Interviewer: The target is the bacteriocin immunity protein from Enterococcus: MEDKKEKLFDLIANAYNSKSYNNVEVKEGFLQDAKKIREDKPYPEIIISVYKHLSKLKAEERININEIKYLMEFIKEDYTKLSAKELRKYDIGHGAMSMPYIF

The starting nanobody, numbered sequentially along its chain, is: QVQLVESGGGLVQAGGSLRLSCTASGYDYKQTSAAWYRQAPGKERELVAAISSTGNAMYADSVKGRFTISRDNTKNTVSLQMDSLKPEDTAVYYCNALFRNLRSGETRNFWGQGTQVTVSS

Co-folded model of the target and the binder:
């Protein structure tokens, strides 16, 4: 789990710094996701928040931008394993229940 | 035990520059990522900049384009170059780092004692 947070931090930073898209809201969201890692928030909370921000990108951005694809690929397995209880607990911003499936 | 020591703070006029430095000691840990935070009087501590173990940096919007975080892993040092300083940058700046204990595999979050930066108008 601790190794996953370090790798996730690097992937978030790459997505944040990507010059292949220009979405201020999503980039600010990624900065807040990185902050959650630094504040040692629970891993489920972090990946739900990352999913929320990814879901706000255009479909073509998720398909065509490597930094975004790598971040999506990294969280996919762990996100799909989340229980309904975990989703309800950490989905303050209308996570998977209210957003399209992006995987 | 790991200790983080900040240096480089001080008083500077608006438009000026300062370079903060943070050096780690205590060699049982592998540094993974680092950050600078700041706290102005009466405000919550806020993230200013962070850098991954591979050198990828992120910046708060309020400092983007003016501040640069960098690292030198051979010296266990993380630096914050602060250019075009404004009075609103006045704060105590804290170094923050994650270290992995190689014996236990646990990652621990460490903080420096802080260094004062004061920007006069």
């Amino acid at each position: 789990m601790e190794d996953k947070k370090e790798k996730l931090f690097d992937l978030i930073a790459n997505a944040y710094n990507s010059k292949s898209y220009n979405n201020v809201e999503v980039k600010e969201g990624f900065l807040q996701d990185a902050k959650k890692i630094r504040e040692d928030k629970p891993y489920p909370e972090i990946i739900i928040s990352v999913y929320k921000h990814l879901s706000k990108l255009k479909a073509e951005e998720r398909i065509n931008i490597n930094e975004i694809k790598y971040l999506m690929e990294f969280i996919k397995e762990d996100y799909t394993k989340l229980s309904a209880k975990e989703l309800r607990k950490y989905d303050i911003g209308h996570g998977a229940m209210s957003m399209p499936y992006i995987f | 035990q790991v200790q983080l020591v900040e240096s480089g703070g001080g008083l500077v006029q608006a438009g000026g520059s300062l370079r903060l430095s943070c050096t780690a000691s205590g060699y049982d840990y592998k540094q993974t990522s680092a950050a600078w935070y700041r706290q102005a009087p009466g405000k919550e501590r806020e993230l200013v900049a962070a850098i991954s173990s591979t050198g990828n940096a992120m910046y708060a919007d309020s400092v983007k384009g003016r501040f640069t975080i960098s690292r030198d892993n051979t010296k266990n040092t993380v630096s914050l170059q602060m250019d075009s300083l404004k009075p609103e940058d006045t704060a105590v700046y804290y170094c923050n780092a994650l270290f992995r204990n190689l014996r236990s595999g646990e990652t621990r979050n460490f903080w420096g004692q802080g260094t004062q930066v004061t920007v006069s108008s």

Designer: Every structure and binding verdict here is computed, not measured.

Interviewer: The first candidate is S53→R in CDR2, where serine only grazes the target's E6. Does predicted binding rise?

Designer: Yes, it rises. Arginine forms a salt bridge with target E2, probably because its long, positive side chain reaches an acid that serine cannot. This becomes the baseline.

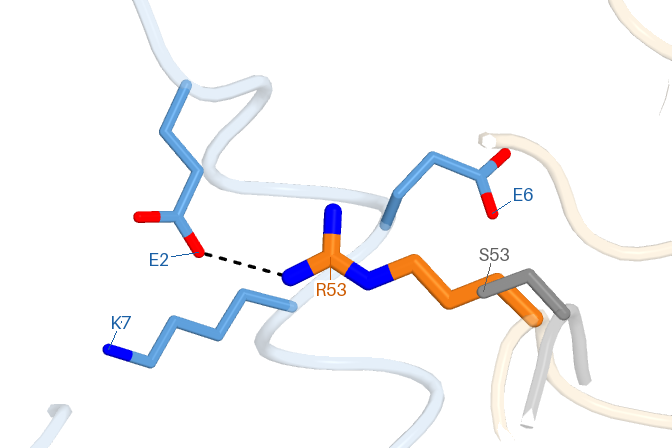
S53→R near target E2, E6 and K7, with the old side chain gray, the new one orange and target residues blue. In every panel, a dashed line is a polar contact in that particular model; the text follows the consensus of the predictions, so the two can differ.

Interviewer: In CDR2, M58 rests against the target's I12, A13, Y16, L31 and A34. Is M58→N affinity-enhancing, affinity-reducing or neutral?

Designer: Strongly affinity-reducing, by prediction. No reliable bound structure emerges, but a short, polar amide is presumably a poor match for that hydrophobic patch.

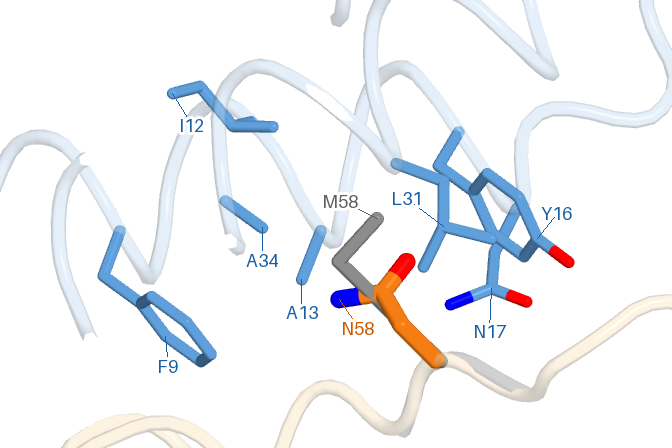
M58→N laid onto the baseline pose, among target I12, A13, Y16, L31 and A34.

Interviewer: At that same patch, is M58→L a neutral change?

Designer: No, it's predicted to be detrimental. Leucine touches target F9, A13 and Y16 but misses I12, L31 and A34. Hydrophobicity alone seems insufficient without methionine's reach and flexibility.

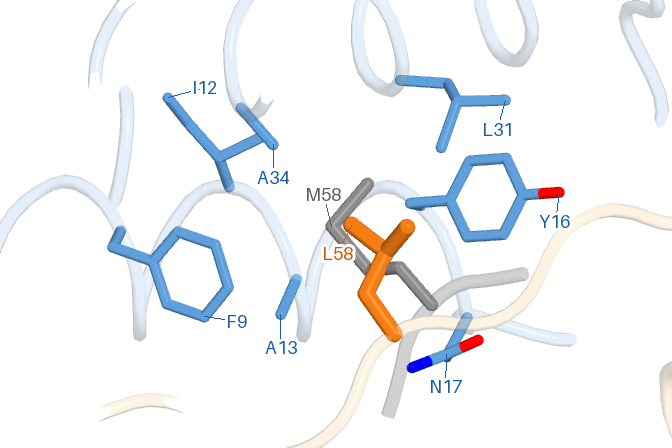
M58→L among target F9, A13, Y16, L31 and A34.

Interviewer: I51 in CDR2 only brushes target F9. Does I51→N help, hurt or do neither?

Designer: It hurts predicted binding. Asparagine has equally little contact with F9, but the binder's S33 loses its hydrogen bonds to target E6, and its R53 loses the bridge to E2. Isoleucine may support the loop from within.

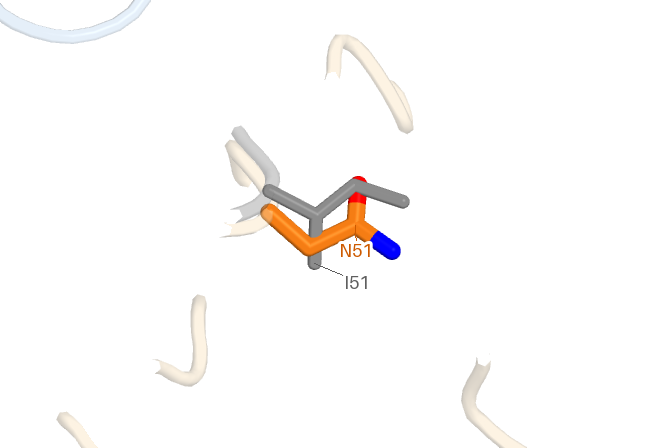
I51→N, with no target residue close enough to be drawn.

Interviewer: T107 in CDR3 lies against target D40 and hydrogen-bonds to it. Does binding rise after T107→S?

Designer: Yes, it's predicted to rise, and the mutation joins the baseline. Serine keeps the hydrogen bond and gives up the packing. Threonine's methyl group looks dispensable, though the contacts don't explain the gain.

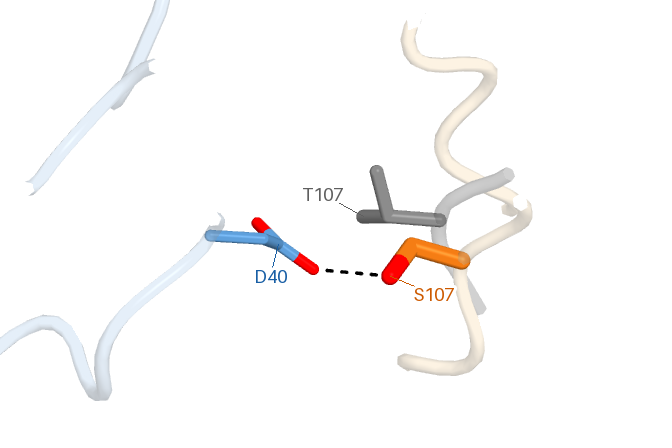
T107→S beside target D40.

Interviewer: L98 in CDR3 also leans on target D40. How would you classify L98→Y?

Designer: Neutral for predicted affinity, so leucine stays. Tyrosine hydrogen-bonds to target D3 and contacts both D3 and E6. Its hydroxyl suits these acidic neighbors, but perhaps only enough to offset the cost of fitting a ring.

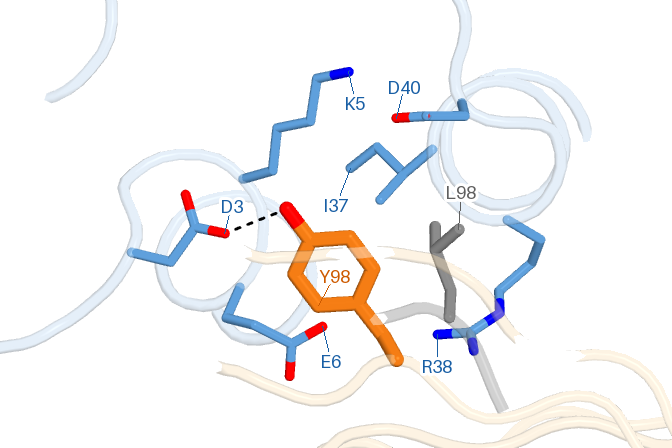
L98→Y near target D3, E6, R38 and D40.

Interviewer: A57 in CDR2 hydrogen-bonds through its backbone to target N17. Is A57→L neutral?

Designer: No, it's computed to be detrimental. The backbone bond survives, but the binder's S33 loses its bonds to target E6, and its A35 loses contact with target R38. The extra bulk may shift how the nanobody sits.

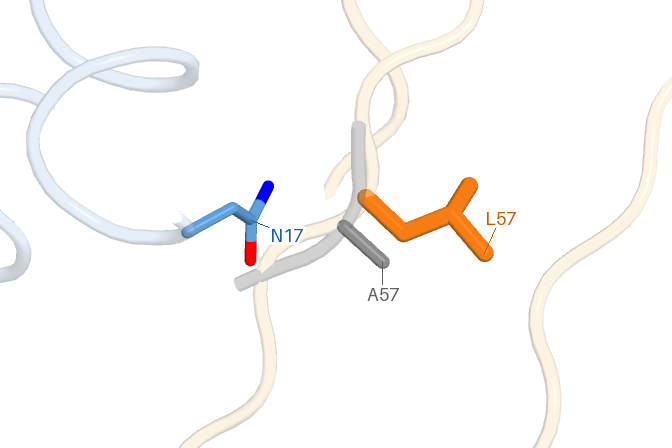
A57→L beside target N17.

Interviewer: In the current baseline, binder M58 touches target A13, Y16, L31 and A34. How do you rate M58→N here?

Designer: It hurts predicted binding badly, again leaving no trustworthy pose. The likely need for a nonpolar side chain here persists with serine at binder position 107.

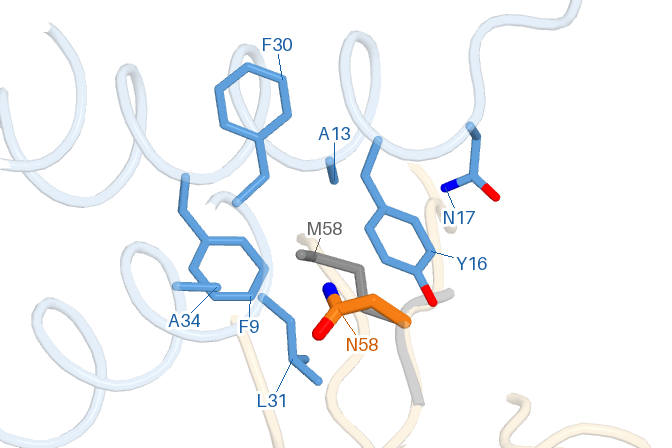
M58→N laid onto the baseline pose, among target F9, A13, Y16, L31 and A34.

Interviewer: Back to the binder's A57 and its backbone bond to target N17. Does binding rise with A57→D?

Designer: No, it's predicted to fall. Aspartate keeps that bond, yet the neighboring N56 loses contact with target A13. Both a nonpolar and a charged replacement fare worse, which suggests that small size matters here.

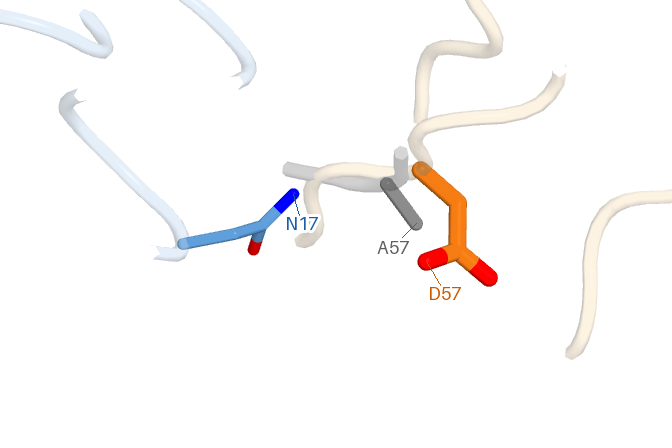
A57→D beside target N17.

Interviewer: S52 in CDR2 sits against target F9. Which class does S52→W fall into?

Designer: Sharply affinity-reducing, the prediction says. There is no dependable pose to inspect. Tryptophan probably cannot fit where serine lies so close to the target's helix.

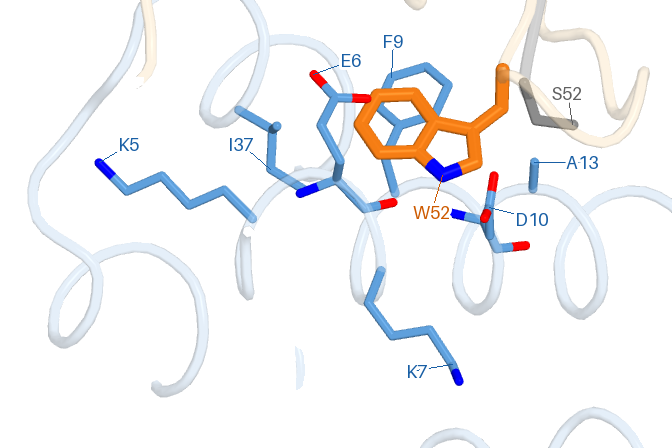
S52→W laid onto the baseline pose, near target E6, F9, D10 and A13.

Interviewer: T32 in CDR1 contacts target E6. Is T32→N neutral as far as binding goes?

Designer: No, it's predicted to be beneficial, and it enters the baseline. Asparagine only skims E6, and the binder's N56 loses a hydrogen bond to target N14, so the contacts leave this improvement unexplained.

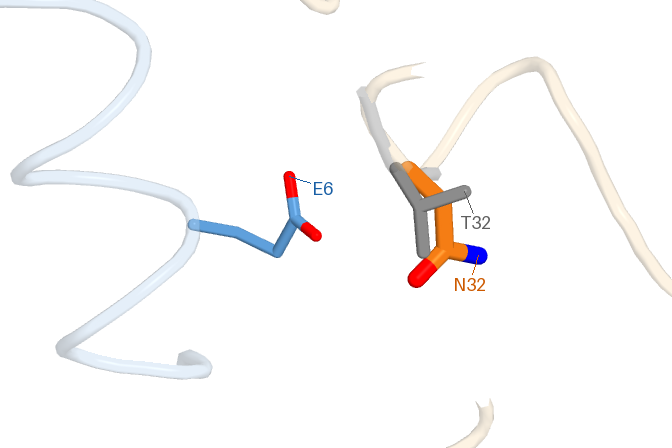
T32→N beside target E6.

Interviewer: Binder L98 now rests on target R38 and D40. Rate L98→F: helps, hurts or neutral?

Designer: It hurts predicted binding a great deal. Phenylalanine keeps only the D40 contact, and binder R53 loses the salt bridge it now makes with target D10. The ring may impose tyrosine's bulk without a hydroxyl to compensate.

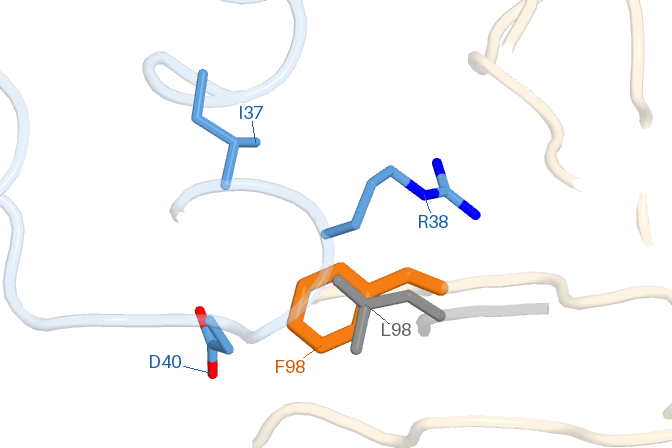
L98→F near target I37, R38 and D40.

Interviewer: Starting from the same leucine against target R38 and D40, does binding rise after L98→R?

Designer: No, it stays about flat in the prediction, so leucine remains. Arginine forms salt bridges with target D3 and D40 and touches K5, while binder R53 loses its bridge to D10. As with tyrosine, new polar contacts may just balance the disturbance.

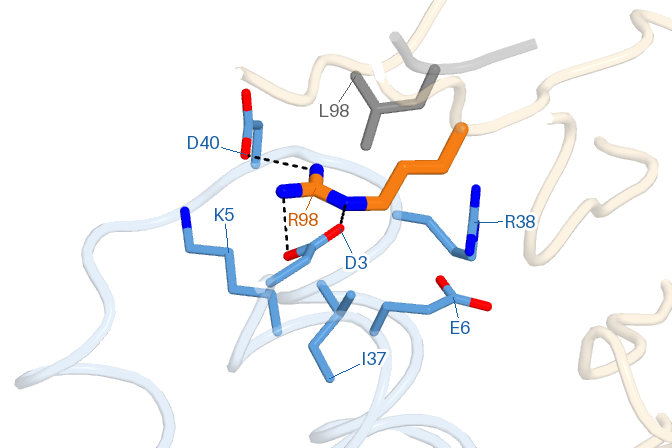
L98→R near target D3, K5, R38 and D40.

Interviewer: Binder N32 makes only glancing contact with target E6. Does N32→H enhance affinity, reduce it or leave it alone?

Designer: Predicted affinity is about the same, and asparagine stays. Histidine settles against E6, but binder M58 loses contact with target L31. Closer packing on E6 seems to bring no net benefit from this position.

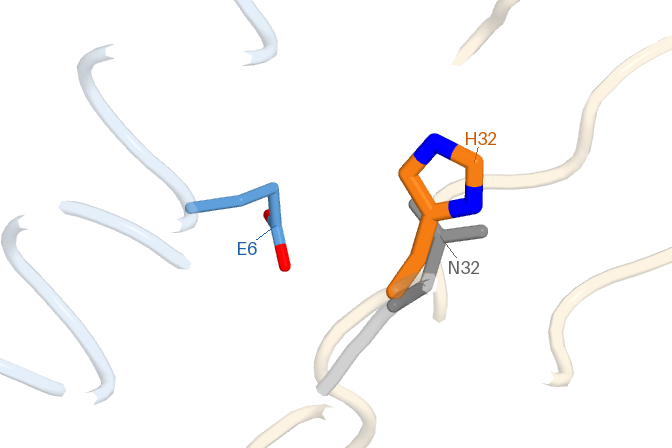
N32→H beside target E6.

Interviewer: Binder M58 currently contacts target F9, A13, Y16, L31 and A34. Is M58→R a neutral change?

Designer: No, it's predicted to be highly detrimental, with no convincing bound arrangement. Arginine has length, but burying its charge among those residues is probably costly.

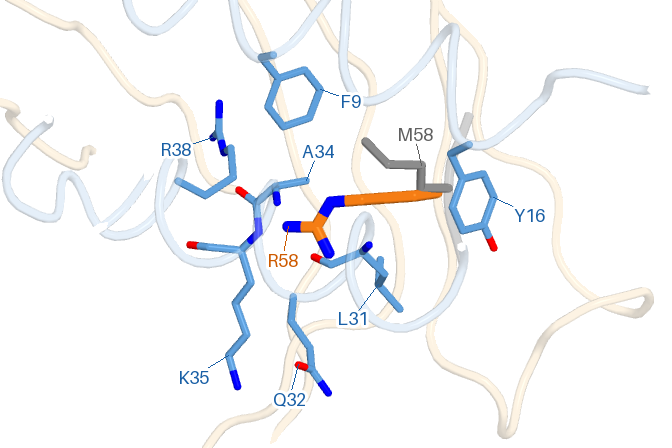
M58→R laid onto the baseline pose, near target F9, Y16, L31, A34 and K35.

Interviewer: R100 in CDR3 forms salt bridges with target D3, E6 and D40, hydrogen-bonds to the backbone of I37, and lies against the like-charged K5. How do you rate R100→K?

Designer: It hurts predicted binding severely. Lysine hardly reaches D3 and makes none of those bridges. The charge is unchanged, so arginine's broad guanidinium group, which can engage several partners at once, is probably what counts.

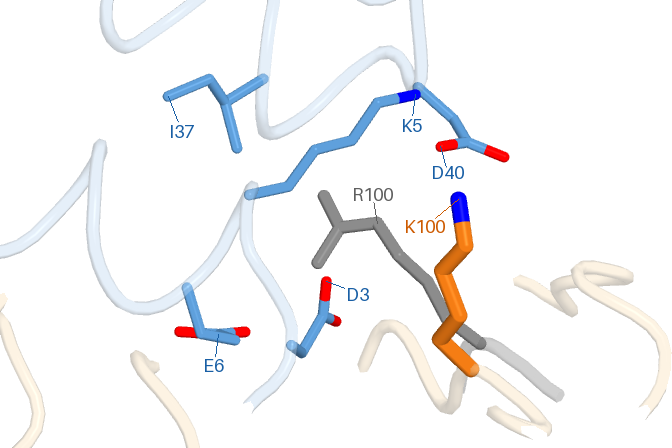
R100→K among target D3, K5, E6, I37 and D40.

Interviewer: Binder R53 lies along target E6 and D10, holding D10 with a salt bridge and a backbone hydrogen bond. Does binding rise after R53→K?

Designer: No, it's predicted to fall. Lysine still touches D10 but pairs with target E2 instead. Although binder S52 gains a hydrogen bond to D10, that apparently doesn't replace arginine's grip.

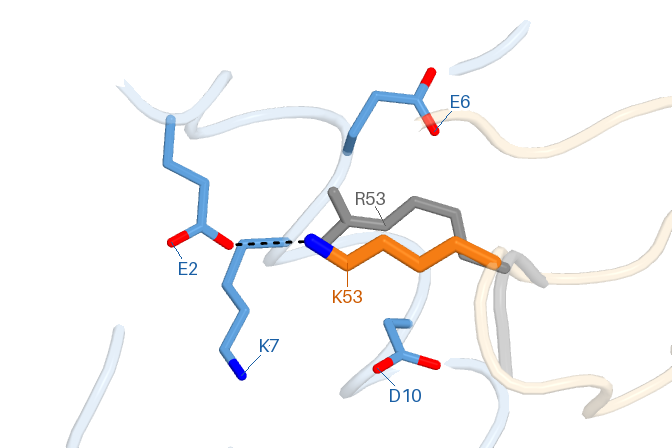
R53→K near target E2, E6, K7 and D10.

Interviewer: Which candidate is best overall?

Designer: The one carrying T32→N/S53→R/T107→S, predicted to bind far better than the start, with a confidently modelled interface: QVQLVESGGGLVQAGGSLRLSCTASGYDYKQNSAAWYRQAPGKERELVAAISRTGNAMYADSVKGRFTISRDNTKNTVSLQMDSLKPEDTAVYYCNALFRNLRSGESRNFWGQGTQVTVSS

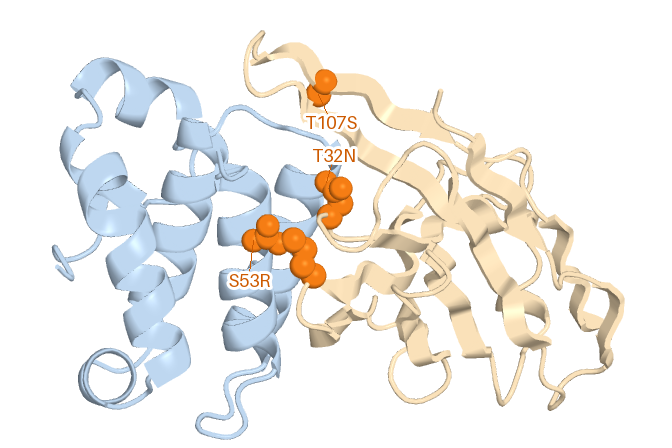
The whole final complex, with the target pale blue, the binder pale orange and the T32→N/S53→R/T107→S side chains as orange spheres.

Interviewer: What does this target want from a binder?

Designer: The predictions favor two anchors. One is methionine at binder position 58, long and nonpolar, spanning target F9, A13, Y16, L31 and A34. The other is arginine at 100, gathering the target's acidic D3, E6 and D40.

Around these, they favor arginine at 53 for target D10, serine at 107 for D40, and asparagine or histidine at 32. Small residues suit 52, against target F9, and 57, whose backbone bonds to N17. The binder's S33 and N96 add hydrogen bonds to target R38, though no mutation tests them.

They disfavor polar, charged or shorter side chains at 58, lysine in place of either arginine, added bulk at 52 or 57, and asparagine at 51. At 98, leucine suffices, and the larger side chains appear tolerable only when they carry a polar tip to meet the target's acids.